The starting design was a 71-residue minibinder made of two helices and a short N-terminal loop, and the prediction could not settle on how it sat against its target, a peptidoglycan binding-like domain-containing protein. Nobody measured binding here, so every structure and outcome below came from a structure prediction model.

Target sequence, possibly one domain of the full protein: MLSLGDSGPEVSELQSRLLRIPDVYAGGSVNGQYDQSLASAVARFQLWYGIRGDEDGVYGDDTRRDLESRTRDLESGT

Starting binder: PPPGERSPEEDRTLRQYTALLEELAAELEAVRADRRLSPEERRRRMREIERRIRAIQEALADYIERWIAAQ

Modelled complex:
């Protein structure tokens, strides 16, 4: 679970995946910082795809599962 | 920053769908909290709004997938 104030490589991966969805994270960057801009993008993604298992703007298991399924080409085979 | 790969009509469509979803989600919560409605009216109104939300979500997802495929 990632939320406002978190940082690190998992946040960078989230940002990279959101940038592949049109307009959900407009003007965003892959800086590894879970700021308010990223929280808003996560909430928008949840609204667009009807994700209901996580709090708005919180990257939990349901949001992660759906986003990963839509952006599987970013997963490493290593 | 505006995407150079999408037309102005495509960008407007995404913003319109997003705005409609935000408005409908707010209406759903307002109906859920409205004590003036009978339980039956509340359920009927919520179900109607939820159907509209799902229809827009499906249209948006289809639009995004077709846009991605065209890239």
């Amino acid at each position: 679970m990632l939320s406002l104030g978190d940082s690190g490589p998992e946040v960078s991966e989230l940002q990279s995946r959101l940038l592949r969805i049109p307009d959900v994270y407009a003007g965003g960057s892959v800086n590894g910082q879970y700021d308010q801009s990223l929280a808003s993008a996560v909430a928008r993604f949840q609204l667009w795809y009807g994700i209901r298992g996580d709090e708005d703007g919180v990257y939990g298991d349901d949001t992660r599962r759906d986003l990963e399924s839509r952006t599987r080409d970013l997963e490493s085979g290593t | 920053p505006p995407p150079g790969e999408r037309s102005p009509e495509e960008d407007r469509t995404l913003r319109q769908y997003t705005a409609l979803l935000e408005e409908l989600a707010a209406e759903l919560e307002a109906v859920r909290a409205d004590r003036r409605l009978s339980p039956e009216e509340r359920r009927r109104r919520m179900r109607e709004i939820e159907r509209r939300i799902r229809a827009i979500q499906e249209a948006l997802a289809d639009y995004i997938e077709r846009w991605i495929a065209a890239q």

Each candidate was built on the best design so far, the baseline, and compared with it.

The first substitution was Ile68Met, near the end of helix 2, where the uncertain pose left isoleucine with no assignable contacts. With this change made, binding to the target was likely to be better, and the candidate became the baseline. Met68 rested against Ile21 and Pro22 in a target loop. Its longer, unbranched side chain may have adapted to this nonpolar patch more easily than isoleucine could.

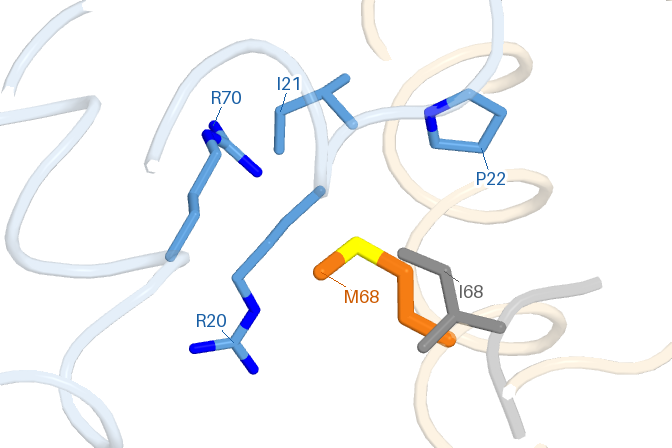
Ile68Met beside target Arg20, Ile21, Pro22 and Arg70, with the old side chain in gray, the new one in orange and target residues in blue. Only one of the repeated predictions is pictured each time, with dashes for its possible hydrogen bonds; the text counts only contacts that most of the models share.

Met68Arg put a charged side chain in place of the methionine lying on target Ile21 and Pro22. The sequence containing it was predicted to bind more loosely, so Met68 stayed. No reliable pose emerged, plausibly because arginine's charged tip was a poor partner for those two nonpolar residues.

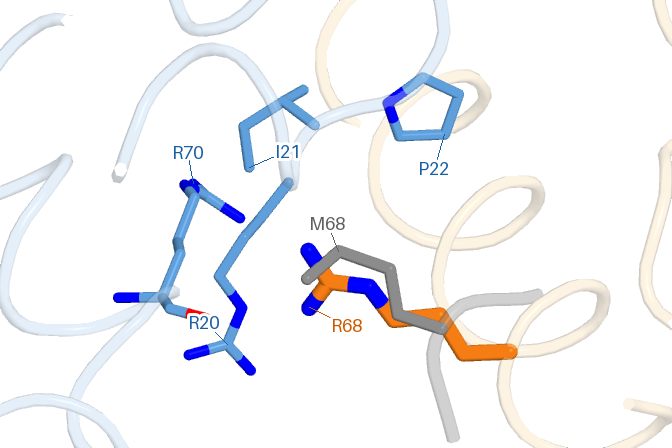
Met68Arg laid onto the baseline's pose, near target Arg20, Ile21, Pro22 and Arg70.

Gln57His changed a helix 2 residue that hydrogen-bonded to the backbone of target Leu47. Computed affinity after the substitution stood below that of the baseline, and glutamine was kept. The binder could no longer be placed with confidence. Histidine can form hydrogen bonds too, but its shorter, stiffer side chain may not have reached the same backbone group.

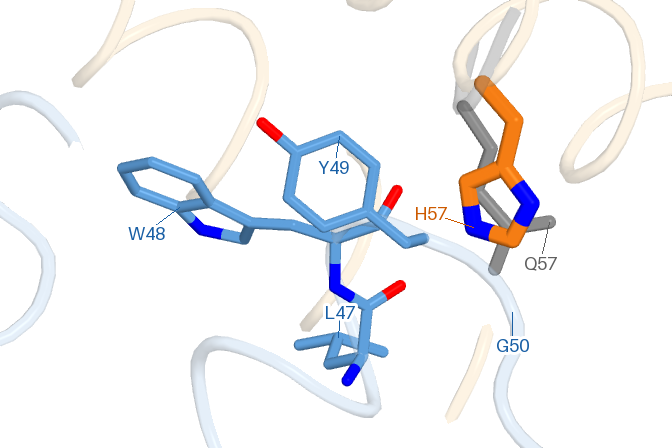
Gln57His laid onto the baseline's pose, with target Leu47, Trp48, Tyr49 and Gly50.

Ala61Leu, one turn further along helix 2, enlarged a residue that sat against target Tyr49. In this model, it appeared to leave the binder worse at binding the target, and it was dropped. The pose became uncertain, suggesting that the space beside the tyrosine ring suited a methyl group better than a leucine.

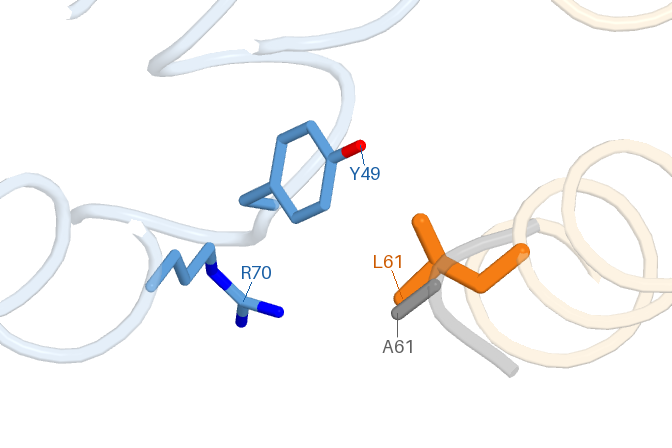
Ala61Leu with target Tyr49 and Arg70.

Leu14Ile altered a helix 1 residue that only grazed target Pro22 and Asp23. Carrying it, the design was predicted to be a stronger binder than the baseline, and Ile14 was carried forward alongside Met68. Isoleucine made nonpolar contact with both Pro22 and Trp48 of the target. Since the two isomers are the same size, the gain probably came from shape, with branching nearer the backbone putting carbon where those rings could meet it.

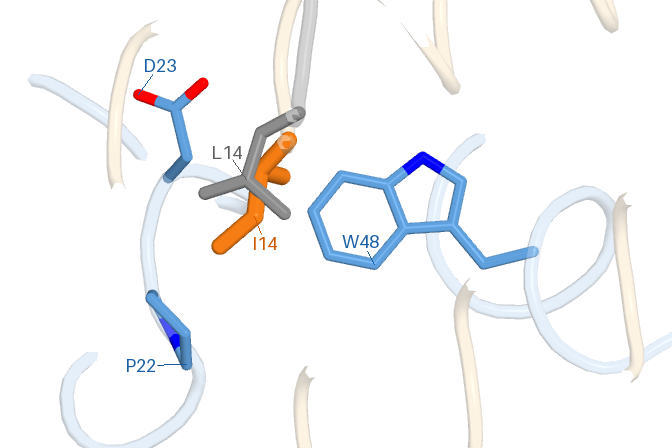
Leu14Ile with target Pro22, Asp23 and Trp48.

Asp11Glu lengthened an acidic residue early in helix 1 that lightly brushed target Asp23. With this substitution, predicted binding was poorer, so Asp11 remained. Glutamate found no lasting partner on the target. It kept a negative charge in the region of Asp23, but the loss of so faint a contact did not really explain the result.

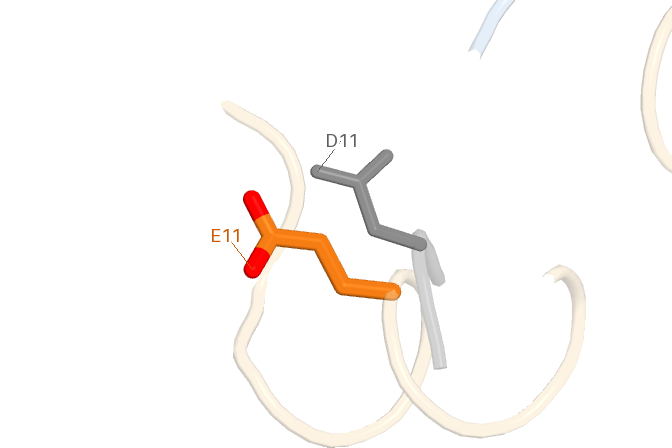
Asp11Glu, with no target residue near enough to be drawn.

Met68Leu tried another hydrophobic side chain at the position covering target Ile21 and Pro22. The sequence containing it bound more loosely in the prediction and was set aside. Leu68 lost both contacts and merely skimmed target Arg20. Hydrophobicity alone was apparently not enough, and methionine's reach and flexibility seemed to matter.

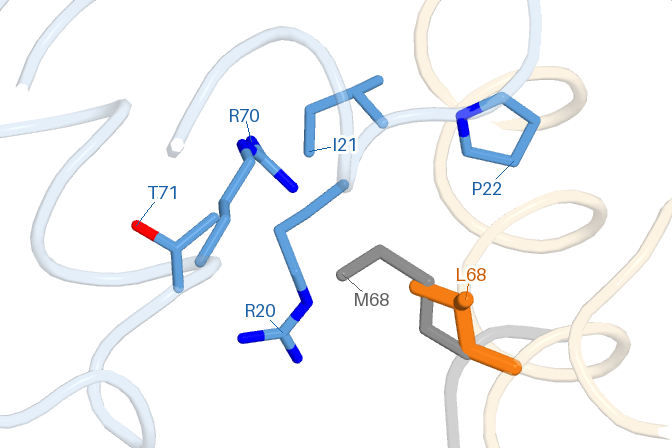
Met68Leu with target Arg20, Ile21, Pro22, Arg70 and Thr71.

Leu21Trp placed a large aromatic ring in helix 1, where the binder's leucine lay against target Leu47 and Trp48. Modelled affinity stood far below that of the baseline, which kept its leucine. The candidate had no dependable pose. The likeliest reading was that an indole was too bulky for a spot already filled against the target helix.

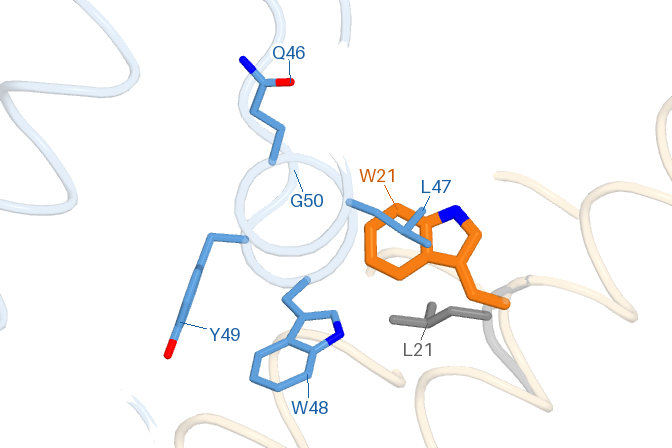
Binder Leu21Trp laid onto the baseline's pose, with target Gln46 through Gly50.

Met68Arg came up again, now on the baseline containing Ile14, with methionine still contacting target Ile21 and Pro22. In this model, it appeared to leave the binder far worse at binding, and Met68 was retained. Once more the binder's placement was unresolved. Besides mismatching the nonpolar patch, arginine may have been repelled by the target's nearby Arg20 and Arg70.

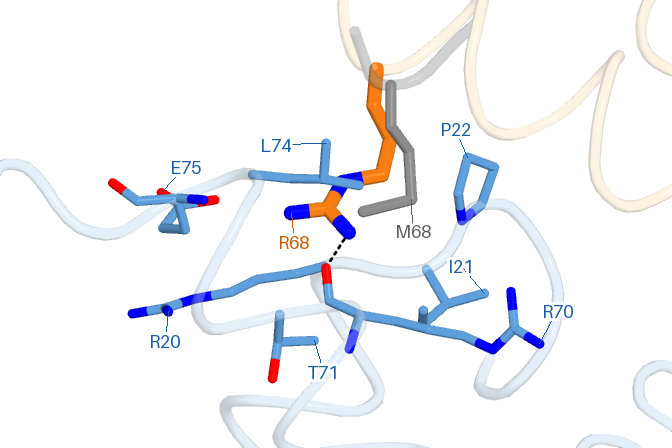
Met68Arg with target residues including Arg20, Ile21, Pro22 and Arg70.

Tyr63Arg replaced a helix 2 aromatic residue that had no consistent contact with the target. Carrying it, the design was expected to be a much weaker binder than the baseline, and it was not kept. Arg63 did not engage the target either, so the contacts offered no explanation. One possibility was that tyrosine helped hold the binder's own helices together.

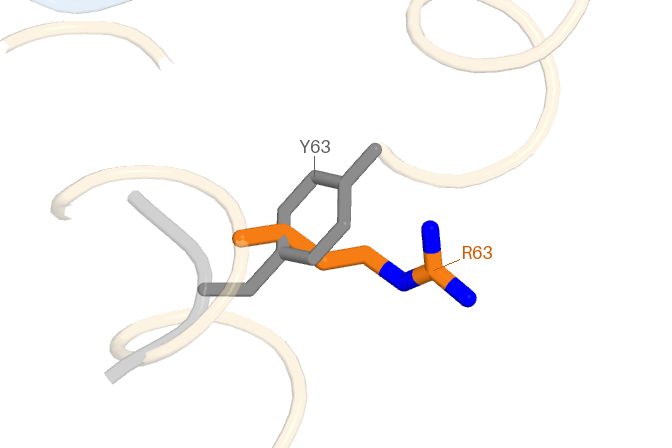
Tyr63Arg, with no target residue within drawing range.

Arg6Met changed a residue in the binder's N-terminal loop that had no regular partner on the target. With this change made, binding was predicted to be far better, and Met6 joined Ile14 and Met68 in the baseline. The methionine settled against target Pro22. Exchanging a charged side chain for a flexible, nonpolar one probably let the loop help bury the proline ring.

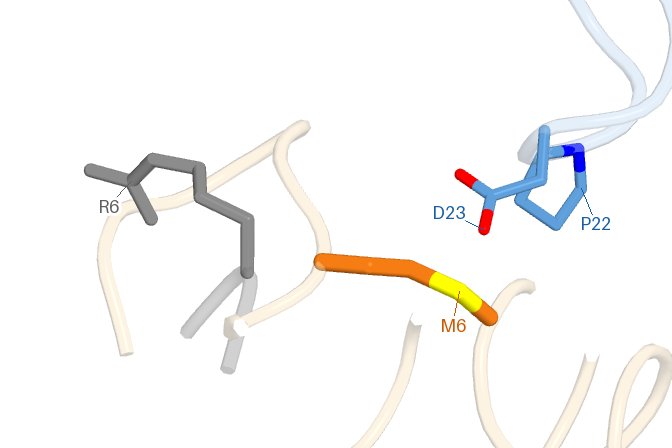
Arg6Met with the earlier binder laid onto the new pose, beside target Pro22 and Asp23.

Glu9Ser removed a charge near the start of helix 1, at a position without any persistent target contact. The sequence containing it bound with about the same predicted tightness, so the baseline did not change. Serine also stayed clear of the target, consistent with a position that contributed little to the interface.

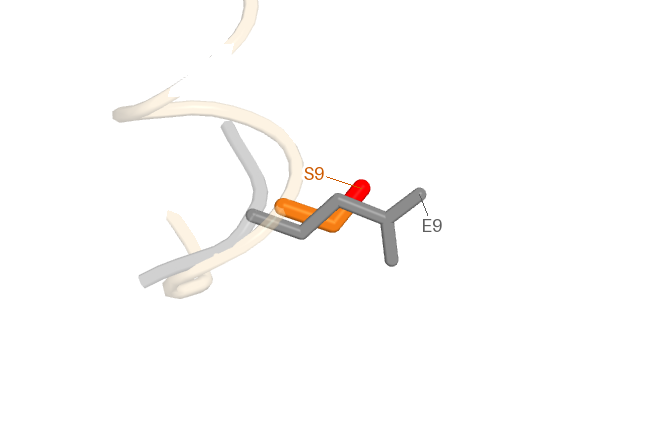
Glu9Ser, with no target residue close enough to show.

Ile64Val trimmed one carbon from a helix 2 residue that touched both Pro22 and Trp48 of the target. Predicted affinity afterwards stood below that of the baseline, and Ile64 stayed. Valine held on to Pro22 but lost Trp48, suggesting that the extra carbon was needed to span the target's loop and helix.

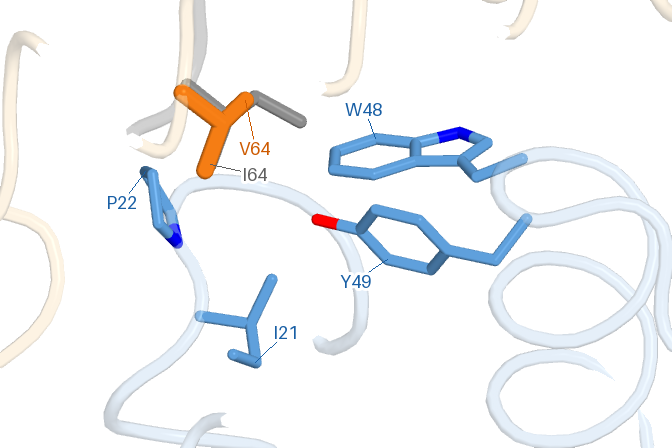
Ile64Val with target Ile21, Pro22, Trp48 and Tyr49.

Gln57Leu replaced the glutamine that, in this baseline, both hydrogen-bonded to the backbone of target Leu47 and leaned on Trp48. In the model, it appeared to leave the binder far worse at binding, and it was discarded. No trustworthy pose remained. Leucine's side chain cannot make that hydrogen bond, and together with the histidine result this pointed to a need for a precisely placed amide.

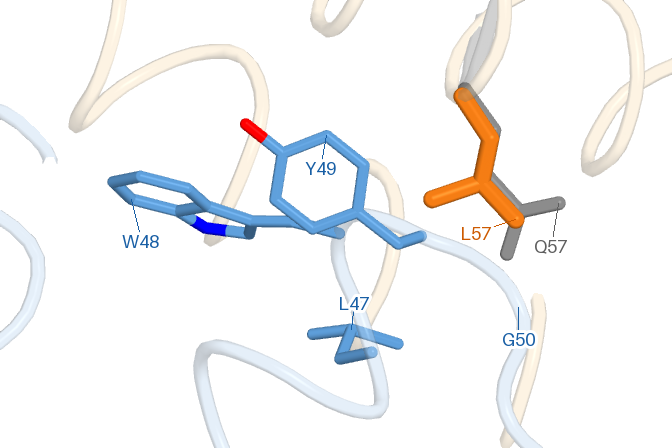
Gln57Leu laid onto the baseline's pose, with target Leu47, Trp48, Tyr49 and Gly50.

Leu21Ile reshaped the binder side chain lying on target Leu47 and Trp48. Carrying it, the design was predicted to bind much like the baseline, which therefore kept leucine. The isoleucine contacted only Leu47, while the binder's neighbouring Glu22 gained a contact with that same residue. This gain may have offset the loss of Trp48.

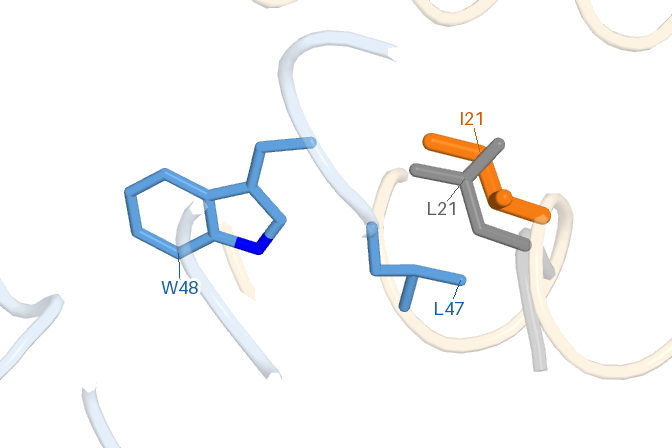
Binder Leu21Ile with target Leu47 and Trp48.

Asp11Ala removed a binder carboxylate that by now sat close to the like-charged target Asp23. With this substitution, computed binding was comparable, and Asp11 was left in place. Alanine made only glancing contact with Asp23, while binder Arg15 formed a salt bridge to it. Trading a repulsion for an attraction would usually help, so the contacts did not account for the tie, although water can screen such charges heavily.

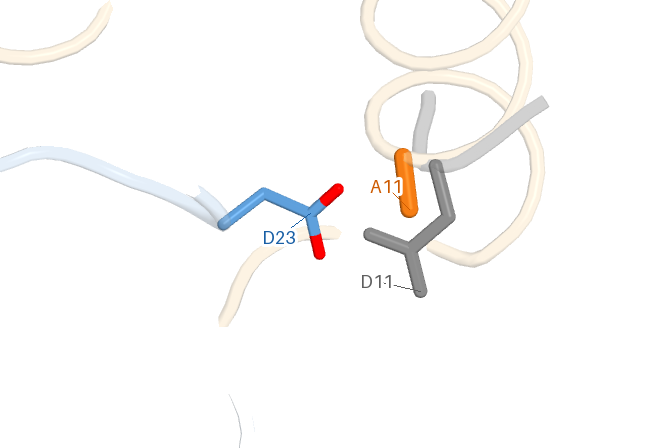
Asp11Ala with target Asp23.

Ile14Glu introduced an acid at the helix 1 position that now rested on target Trp48. The sequence containing it was predicted to bind far more loosely, and Ile14 was kept. The model found no convincing placement for the binder. Burying a carboxylate against tryptophan would mean stripping away its water, and target Asp23 nearby may have added repulsion.

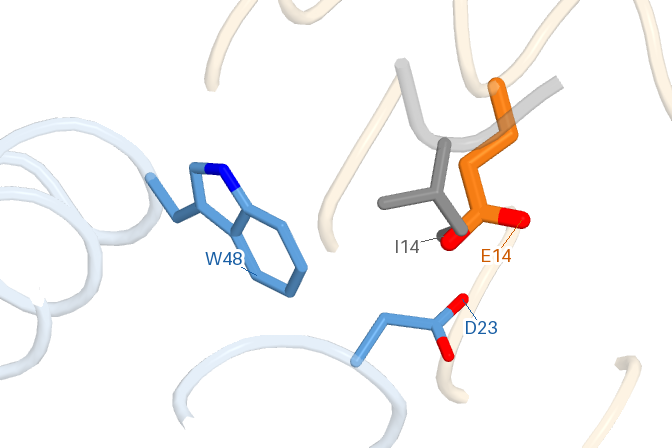
Ile14Glu with target Asp23 and Trp48.

The best design overall was Arg6Met + Leu14Ile + Ile68Met, which had a confidently modelled interface and was predicted to bind far better than the start.

Its sequence: PPPGEMSPEEDRTIRQYTALLEELAAELEAVRADRRLSPEERRRRMREIERRIRAIQEALADYIERWMAAQ

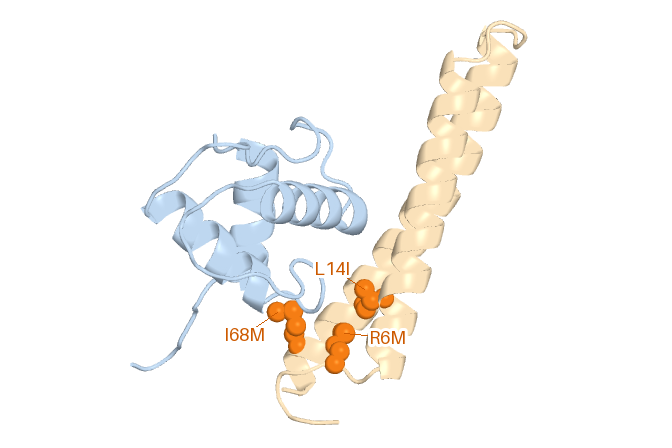
The whole final complex, with the target in pale blue, the binder in pale orange and the side chains of Arg6Met + Leu14Ile + Ile68Met as orange spheres.

Taken together, the predictions favored a binder that covered two largely nonpolar patches on the target. The loop patch, target Ile21 and Pro22, was met by binder Met68, with Met6 and Trp67 also on the proline. The helical patch, target Leu47, Trp48 and Tyr49, was met by binder Ile14, Leu21, Leu60 and Ala61, while Ile64 bridged the two patches. Hydrogen bonds ran from binder Gln57 to the backbone of target Leu47 and from binder Thr18 to target Trp48. Thr18, Leu60 and Trp67 were never varied, so their importance rested on the modelled structure alone.

On the binder, the predictions preferred flexible methionines at 6 and 68, isoleucines at 14 and 64, leucine or isoleucine at 21, a small side chain at 61 and glutamine at 57. They also favored keeping Tyr63, despite its lack of a stable target contact. The things to avoid were charge against the nonpolar patches at 14 or 68, extra bulk at 21 or 61, shorter reach at 64 or 68, a longer acid at 11, and loss of the amide at 57.